Tuning a nanobody against a Sellimonas DUF1653 protein

The target is a DUF1653 domain-containing protein from Sellimonas, and the sequence used here may be just one domain of it. The site is a mostly helical surface with a short adjoining loop. Every structure below is a model, and every verdict on binding is a prediction drawn from that model, not a measurement.

Target sequence: MGREIPEKGQYYRHFEGEIYRILAVARHTETLEELVIYEGMYGDHPVYAKPLPMFMSKAEPGKFPESSQEYLFEKIAEPNEGCPFQPDRKEGKSHEDDEKSVQLLLAFLELGKNEEKLAFLQRHRSELDDQLLESIAQSLDFTEKSGDLYFRILDIEKYLQTLIKYERRR

Starting binder, a 115-residue nanobody: QVQLQESGGGLVQAGGSLRLSCAVSGITVSFLNTYWYRQAPGKQRELVAIIGSDGRTGYADSAKGRFTISRDNTKNTVYLQMDNLKPEDTAVYYCNALLLIDEYWGQGTQVTVSS

Predicted starting complex, target first:
């Protein structure tokens, strides 16, 4: 008695909370291993591949104590069809926004590898603002070009991609 | 494998419009961050517009208000609509795309704006 195999178009929640959509189940041409190909429903919709048995595996107990999910990925209904009531957010909580921006900056500054920095920017694009991005650019010694916020974010990401490619020339 | 092919360039009078196309093959275009660059003779390559895989767009200040980047997932193509063209817009325009750290470039299409 096993779980049903993922199918294209289905949505799954990772036990860390993010939502993914199944793009395909593919077979590796050399190893014959089945791979689940799925995209994150966040940021720039990154695409991942995971071996089918690992995709279907149970979550490790206690690793994320806030999650009640038994499996690493659990199938869910389509995201916003029956969207539940969302409380009205009255005034902006600028103190909490400042704390979140500081935490994001501190988290970014602690990353050691350019791959991690790139992934961080991609994951948090919607949470960056002009000031946070300016601080990030300064930390990278990157001279920004004139453009809107999204232009500046992706220009920094491309700079990081260039550094990563240079580092991997070996 | 993944290939980008630009088209739509040409000669146009100042004040006119052109729509550049970047046809993508070998991968679904919505997986890519896609960029339009341009390079005028004797100048460095300049980023002018971006459309992210999430569909959001960004523009250099020099392009803002005149250029519009868009994506048609059914045709697997990214477009750059260029309006109110000026002689300063004369350049070779390149389509560029990223999937994670993998980078792809087209061959470029010439845009010439006469005064």
């Amino acid at each position: 008695m096993g779980r049903e195999i993922p199918e294209k178009g289905q949505y799954y929640r990772h036990f860390e909370g993010e939502i993914y959509r199944i793009l395909a189940v593919a077979r590796h041409t050399e190893t014959l291993e089945e791979l689940v190909i799925y995209e994150g429903m966040y940021g720039d919709h990154p695409v991942y591949a995971k071996p089918l048995p690992m995709f279907m595996s149970k979550a490790e107990p206690g690793k994320f104590p806030e999650s009640s999910q038994e499996y690493l990925f659990e199938k869910i209904a389509e995201p916003n069809e029956g969207c539940p009531f969302q409380p009205d957010r009255k005034e902006g909580k600028s103190h909490e926004d400042d704390e979140k921006s500081v935490q994001l900056l501190l988290a970014f500054l602690e990353l050691g590898k350019n791959e991690e920095k790139l992934a961080f920017l991609q994951r948090h694009r919607s949470e960056l603002d002009d000031q946070l991005l300016e601080s990030i650019a300064q930390s990278l010694d990157f001279t920004e070009k004139s453009g809107d916020l999204y232009f500046r974010i992706l220009d920094i990401e491309k700079y990081l991609q260039t550094l990563i490619k240079y580092e991997r020339r070996r | 494998q993944v290939q980008l092919q630009e088209s739509g360039g040409g000669l146009v009078q100042a004040g006119g419009s052109l729509r550049l196309s970047c046809a993508v093959s070998g991968i679904t275009v919505s997986f890519l961050n896609t960029y339009w660059y341009r390079q005028a003779p004797g100048k460095q390559r300049e980023l002018v517009a971006i459309i992210g895989s999430d569909g959001r767009t960004g523009y250099a200040d020099s392009a803002k208000g005149r250029f519009t980047i868009s994506r048609d997932n059914t045709k697997n193509t990214v477009y750059l609509q260029m309006d109110n063209l000026k002689p300063e817009d004369t350049a070779v325009y390149y389509c560029n795309a990223l999937l994670l750290i993998d980078e792809y470039w087209g061959q470029g299409t010439q845009v010439t704006v006469s005064s």

Numbering runs sequentially along each chain, without an antibody numbering scheme. At the start, the nanobody's CDR2 and nearby framework meet the target's Ser146, Asp148, Tyr150 and Phe151. CDR1 lies against target Leu154 and Lys158, while CDR3 reaches from Lys158 to Arg168. Each design mutates the current lead and is compared with it. All mutations are in the nanobody.

Q: What happens with p.Asp54Gln/p.Asp102Asn?

A: The design ranks far worse. In CDR2, Asp54 hydrogen-bonds to target Tyr150, while Asp102 in CDR3 has no steady partner. The variant loses two negative charges and cannot be placed reliably on the target. Disturbing the Tyr150 bond is a plausible cause, but the two mutations cannot be separated.

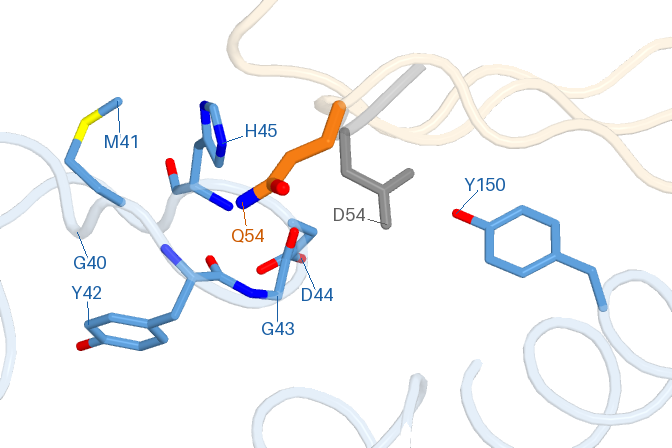
The p.Asp54Gln variant overlaid on the earlier pose near target Tyr150 and Gly40 to His45, with the old side chain gray, the new one orange and target residues blue. Dashes in these pictures mark polar contacts in a single prediction; the discussion ignores those that don't recur across predictions.

Q: How does p.Ser53Leu fare in CDR2?

A: Predicted affinity is lower. Neither serine nor leucine makes a lasting contact with the target here, so the contacts do not explain the drop.

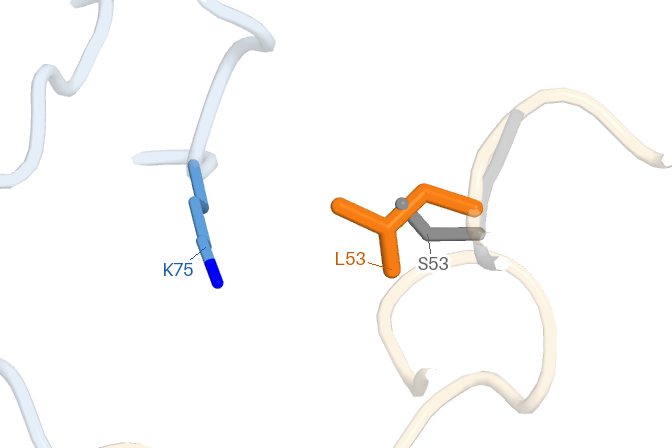
The p.Ser53Leu mutation and target Lys75, with the old binder overlaid on the new pose.

Q: What does p.Leu100Tyr do in CDR3?

A: The predicted effect is strongly negative. Leu100 only grazes target Gln161, and with tyrosine the model finds no dependable binding position. So slight an original contact says little about why.

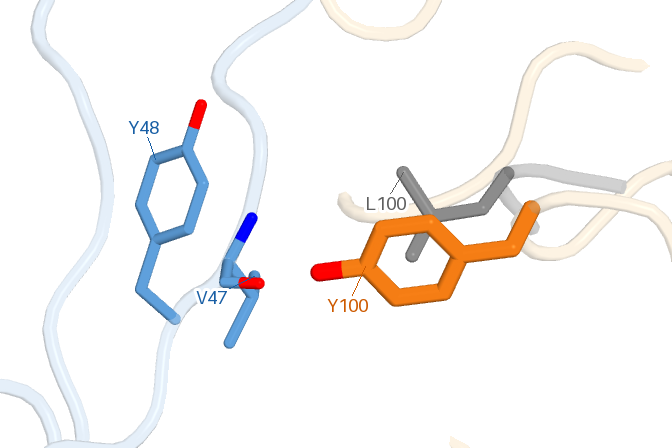
The p.Leu100Tyr variant overlaid on the earlier pose, with target Val47 and Tyr48.

Q: And p.Tyr35Gly in CDR1?

A: Computed binding goes down sharply. Tyr35 rests against target Lys158, whose long carbon chain suits an aromatic neighbor. Glycine has no side chain to offer, and the placement of the nanobody becomes uncertain, probably because that support is gone.

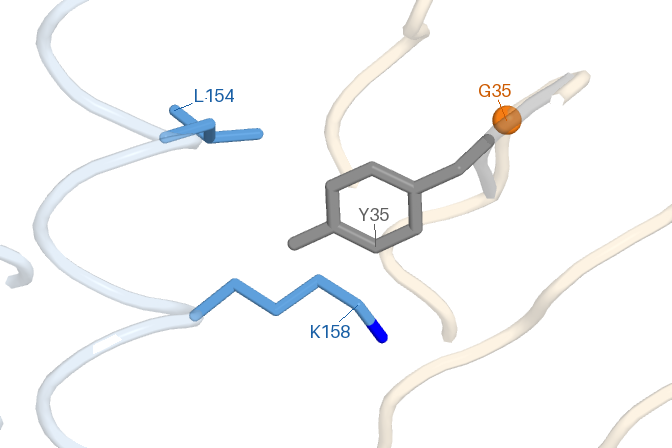
The p.Tyr35Gly variant overlaid on the earlier pose, with target Leu154 and Lys158.

Q: What is the effect of p.Arg56Tyr?

A: It is predicted to be deleterious. Both side chains lie against target Tyr150 from CDR2, but with tyrosine, framework Leu47 loses its contact with target Asp155. A rigid, neutral ring may fit this spot less well than a flexible, positive chain.

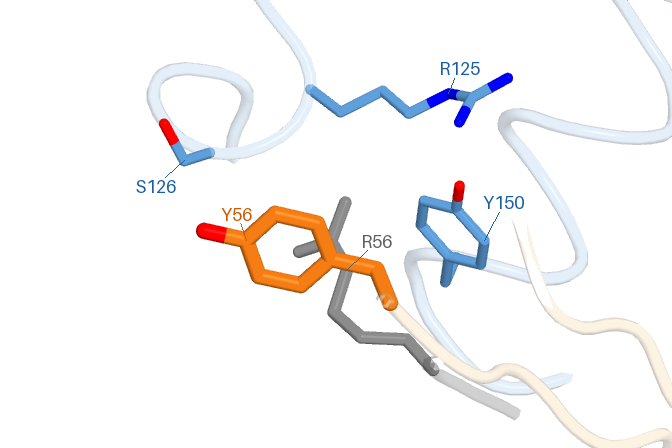
The p.Arg56Tyr mutation with target Arg125, Ser126 and Tyr150.

Q: How does p.Ser53Asn/p.Leu98Thr compare?

A: Predicted affinity is higher, and this design becomes the current lead. Where Ser53 had no steady partner, Asn53 hydrogen-bonds to target Arg125. In CDR3, Thr98 keeps leucine's contact with target Gln161, adds a hydrogen bond to it and also touches Lys158. Nanobody Asp54 now nestles against Tyr150 as well. Both new side chains bring polar groups to polar partners, so either or both could account for the gain.

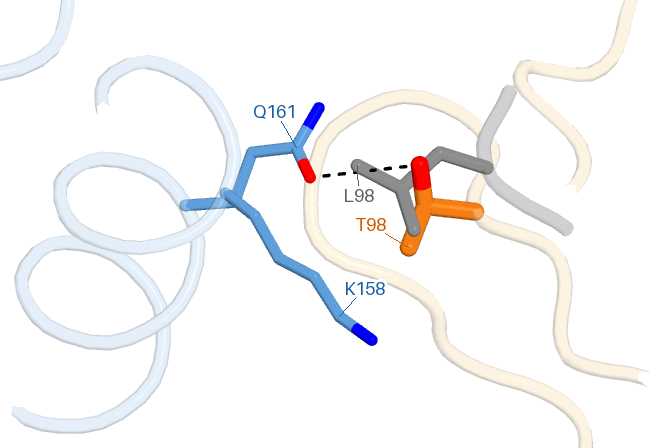
The p.Leu98Thr mutation with target Lys158 and Gln161.

Q: With Asn53 and Thr98 carried forward, what does p.Ile50Glu/p.Asn96Tyr do?

A: It ranks much worse, and no trustworthy complex emerges. In the lead, CDR2's Ile50 sits against target Phe151 and Leu154, and CDR3's Asn96 hydrogen-bonds to target Lys158. A charge on a hydrophobic patch could be costly, as could a large ring in place of a small amide. This design cannot apportion the blame.

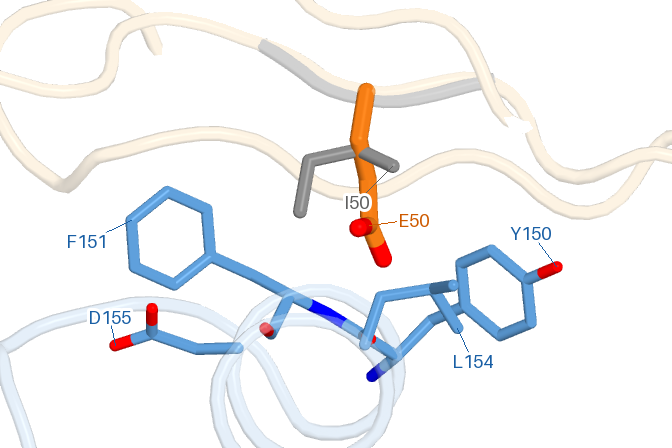
The p.Ile50Glu variant overlaid on the earlier pose, with target Tyr150, Phe151, Leu154 and Asp155.

Q: What about p.Tyr35Phe?

A: The mutation is predicted to be neutral, and the lead keeps Tyr35. Phenylalanine leans on target Lys158 just as tyrosine does. Together with the glycine result, this suggests that the ring matters and its hydroxyl is dispensable.

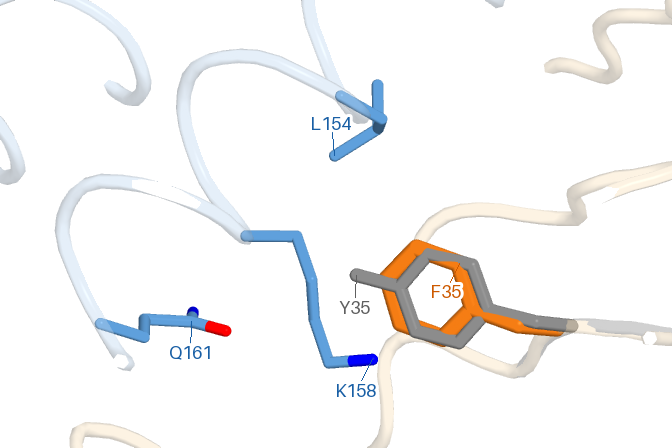
The p.Tyr35Phe mutation with target Leu154, Lys158 and Gln161.

Q: Where does p.Asp54Asn/p.Ile101Gly land?

A: Predicted affinity is much lower. In the current lead, Asp54 forms a salt bridge with target Arg125 besides its Tyr150 contacts, and CDR3's Ile101 touches target Ile164. Asparagine removes the charge and glycine removes the hydrophobic side chain. Either loss might explain why the model no longer settles on a pose.

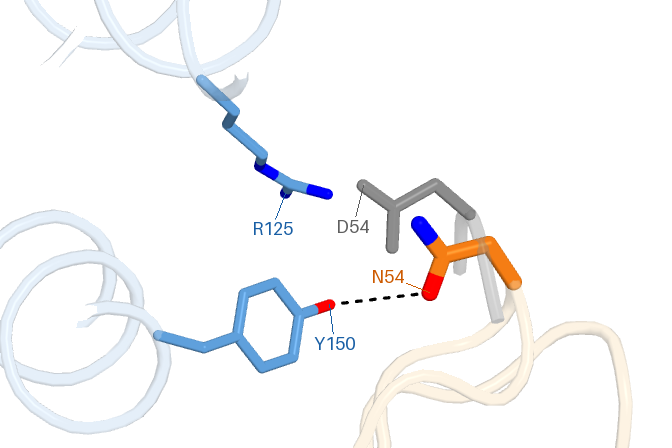
The p.Asp54Asn mutation with target Arg125 and Tyr150.

Q: What does p.Asn96Tyr do on its own?

A: The predicted effect is strongly negative, again with no reliable placement. Tyrosine probably cannot reproduce the short hydrogen bond from Asn96 to target Lys158, a residue already surrounded by nanobody side chains. This mutation could account for the earlier result with p.Ile50Glu, leaving that one's own effect unknown.

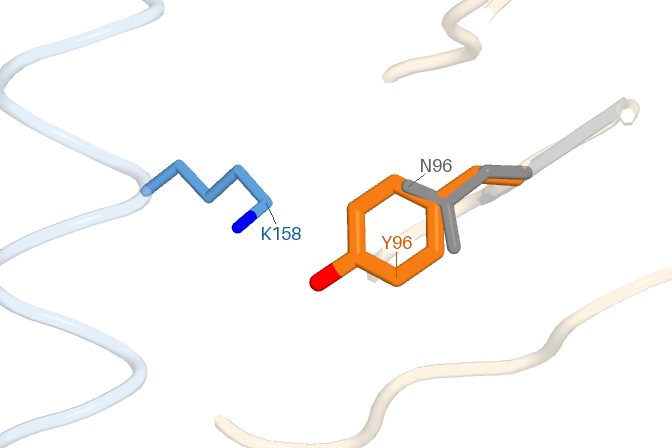
The p.Asn96Tyr mutation with target Lys158.

Q: How does CDR2 respond to p.Asn53Tyr/p.Arg56Thr?

A: Computed binding falls a long way. The pair replaces both the amide that bonds to target Arg125 and the long chain that lies along target Tyr150, and the binding position becomes unclear. Tyrosine may be too bulky or threonine too short, but neither is tested alone.

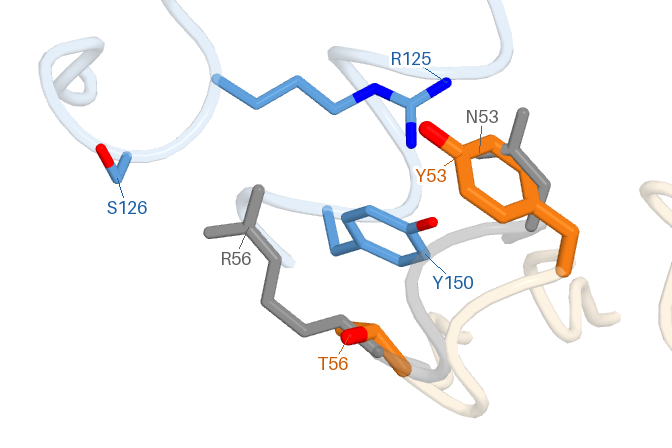
The p.Asn53Tyr/p.Arg56Thr mutations with target Arg125, Ser126 and Tyr150.

Q: What comes of p.Ile101Lys?

A: The design ranks worse. Lys101 keeps isoleucine's contact with target Ile164 and also reaches Glu115, though without a salt bridge. A branched hydrocarbon probably suits Ile164 better, and a positive charge may be unwelcome near target Arg168. An extra contact is not necessarily a gain.

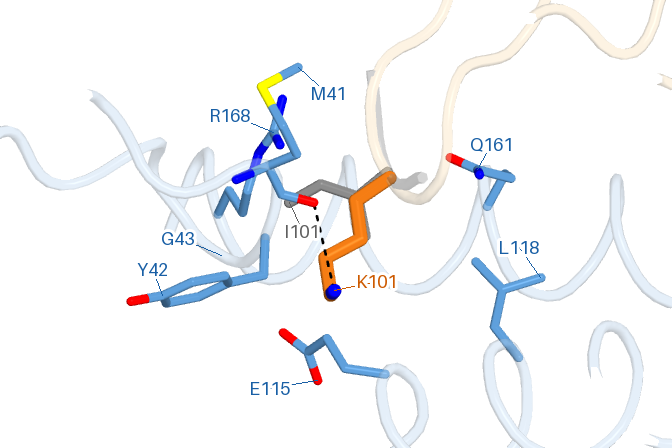
The p.Ile101Lys mutation, with the old binder overlaid on the new pose, among target residues including Glu115, Leu118, Gln161 and Arg168.

Q: And p.Thr57Ile in CDR2?

A: Predicted affinity is lower. Both residues merely brush target Asp148 and Tyr150, but the nanobody shifts, and its Tyr35 picks up a contact with target Leu154. The local contacts do not explain the loss, which may come from the altered seating.

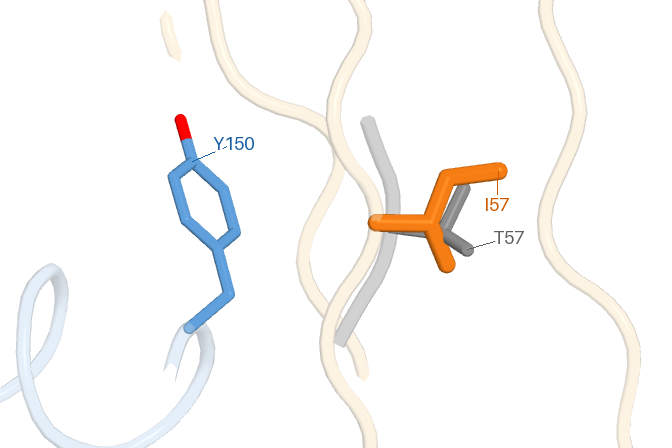
The p.Thr57Ile mutation and target Tyr150, with the old binder overlaid on the new pose.

Q: What follows from p.Gly52Trp?

A: It is predicted to be highly deleterious. Gly52 in CDR2 makes only glancing contact with target Tyr150, and the tryptophan variant has no convincing pose. There may be no room for so large a ring, or the loop may need glycine's backbone flexibility.

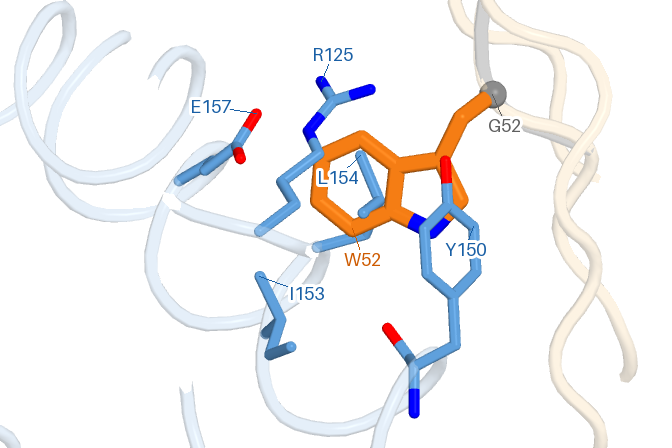
The p.Gly52Trp variant overlaid on the earlier pose, with target Arg125, Tyr150, Ile153, Leu154 and Glu157.

Q: How does p.Asp54Asn/p.Tyr59Phe rank?

A: It ranks far worse, and the model cannot position it with confidence. Tyr59 in CDR2 holds target Asp148 through hydrogen bonds involving the backbone, which phenylalanine could in principle retain. That makes the loss of Asp54's charge beside target Arg125 the likelier cause, though it is not isolated.

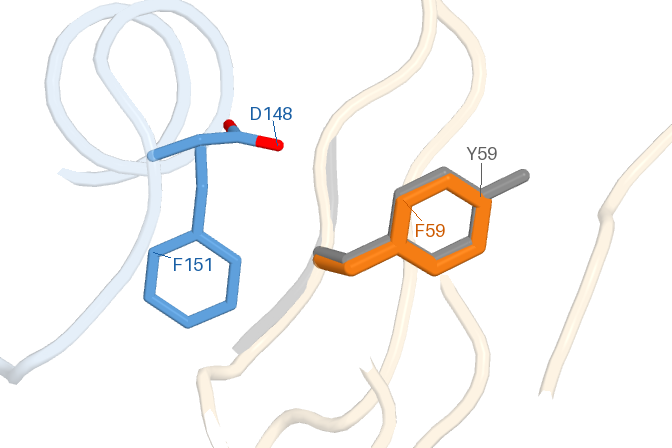
The p.Tyr59Phe variant overlaid on the earlier pose, with target Asp148 and Phe151.

Q: What is predicted for p.Asn53Pro/p.Asp54Glu?

A: Computed binding goes down steeply, with no well-defined complex. Both original residues engage target Arg125, and Asp54 also bonds to Tyr150. Glutamate keeps the charge but extends it by one carbon, while proline removes the amide side chain and constrains the backbone. Either could spoil the loop's fit.

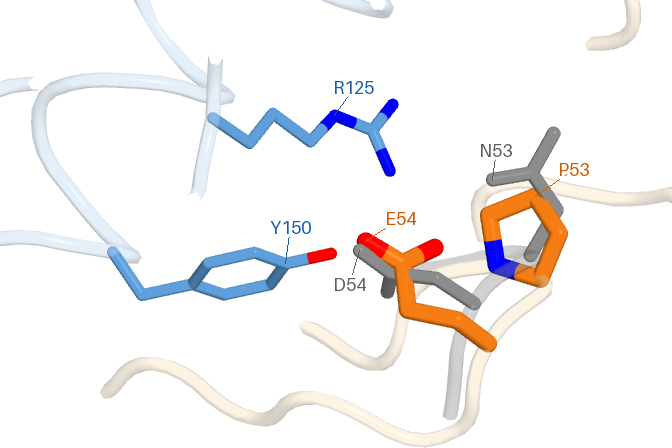
The p.Asn53Pro/p.Asp54Glu variant overlaid on the earlier pose, with target Arg125 and Tyr150.

Q: What does p.Leu100Tyr do in the current lead?

A: The predicted effect is strongly positive, and this design becomes the new lead. Leu100 here makes a backbone hydrogen bond to target Gln161. Tyr100 keeps it, rests against target Leu118 and hydrogen-bonds to Arg168, a good use of a side chain that is both aromatic and polar. Neighboring Ile101 gains contact with Gln161.

The same mutation ranked far worse in the starting design, which differs only in lacking Asn53 and Thr98. One or both may seat the nanobody so that the ring can reach these partners.

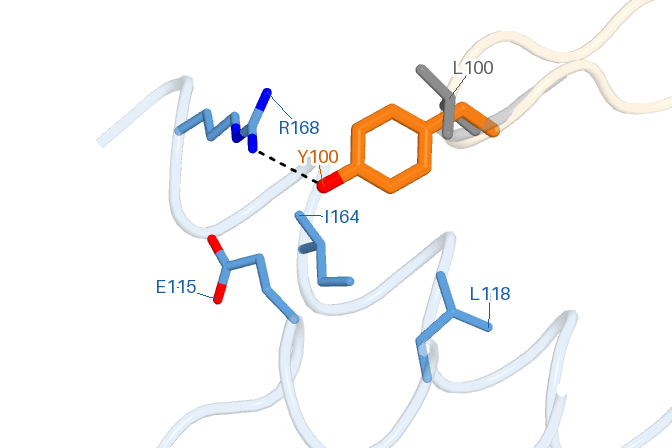
The p.Leu100Tyr mutation with target Glu115, Leu118, Ile164 and Arg168.

Q: With Tyr100 carried forward, how does p.Arg56Lys fare?

A: Predicted affinity is about the same, so the lead keeps Arg56. Lysine lies against target Tyr150 as arginine does. Given the poorer result with tyrosine, a long, flexible, positive side chain seems to be what suits this position.

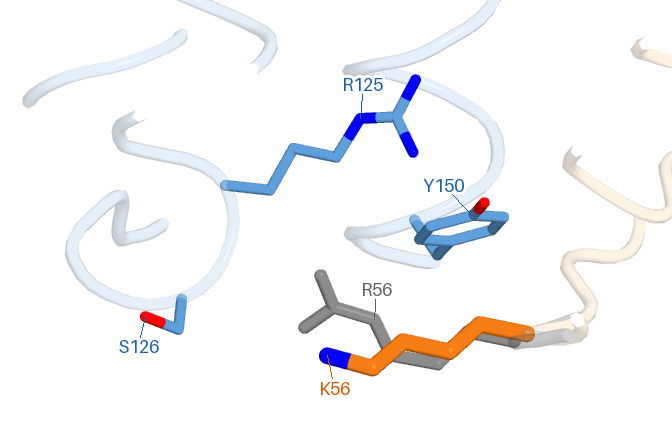
The p.Arg56Lys mutation with target Arg125, Ser126 and Tyr150.

The best design overall is p.Ser53Asn/p.Leu98Thr/p.Leu100Tyr. It ranks far better than the start, and its interface is modelled with confidence.

Final sequence: QVQLQESGGGLVQAGGSLRLSCAVSGITVSFLNTYWYRQAPGKQRELVAIIGNDGRTGYADSAKGRFTISRDNTKNTVYLQMDNLKPEDTAVYYCNATLYIDEYWGQGTQVTVSS

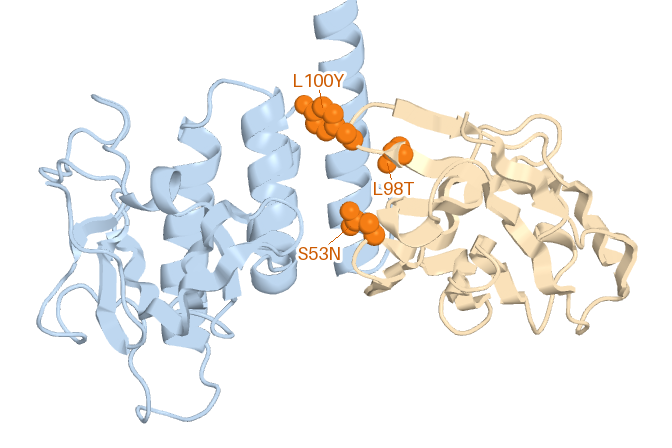
The final complex, with the target pale blue, the nanobody pale orange and the side chains that differ from the start shown as orange spheres.

So what does this target want? At its center, the predictions favor surrounding target Lys158 with an aromatic ring at nanobody position 35, hydrogen bonds from Tyr37 and Asn96, and a salt bridge from Glu103. Nearby, the nanobody's Leu47, Ile50 and Ala60 cover target Phe151, while Ile50 and Asn33 cover Leu154. Nanobody Tyr59 and Asp61 hold the target's Ser146 to Asp148 loop, largely through the backbone.

Around target Arg125 and Tyr150, the predictions favor short polar side chains, Asn53 and Asp54, with arginine or lysine at 56. Every design that replaces Asp54 ranks far worse, though each carries a second mutation. In CDR3, they favor Thr98 bonding to target Gln161, hydrophobic Ile101 against target Ile164, and Tyr100 spanning target Leu118 and Arg168, the last seen to help only with Asn53 and Thr98 present.

The predictions argue against stripping the ring from position 35, putting large rings at 52 or 96, and using leucine at 53, tyrosine at 56, isoleucine at 57 or lysine at 101. They also show that a mutation rejected in one background can be worth another try once the interface has changed.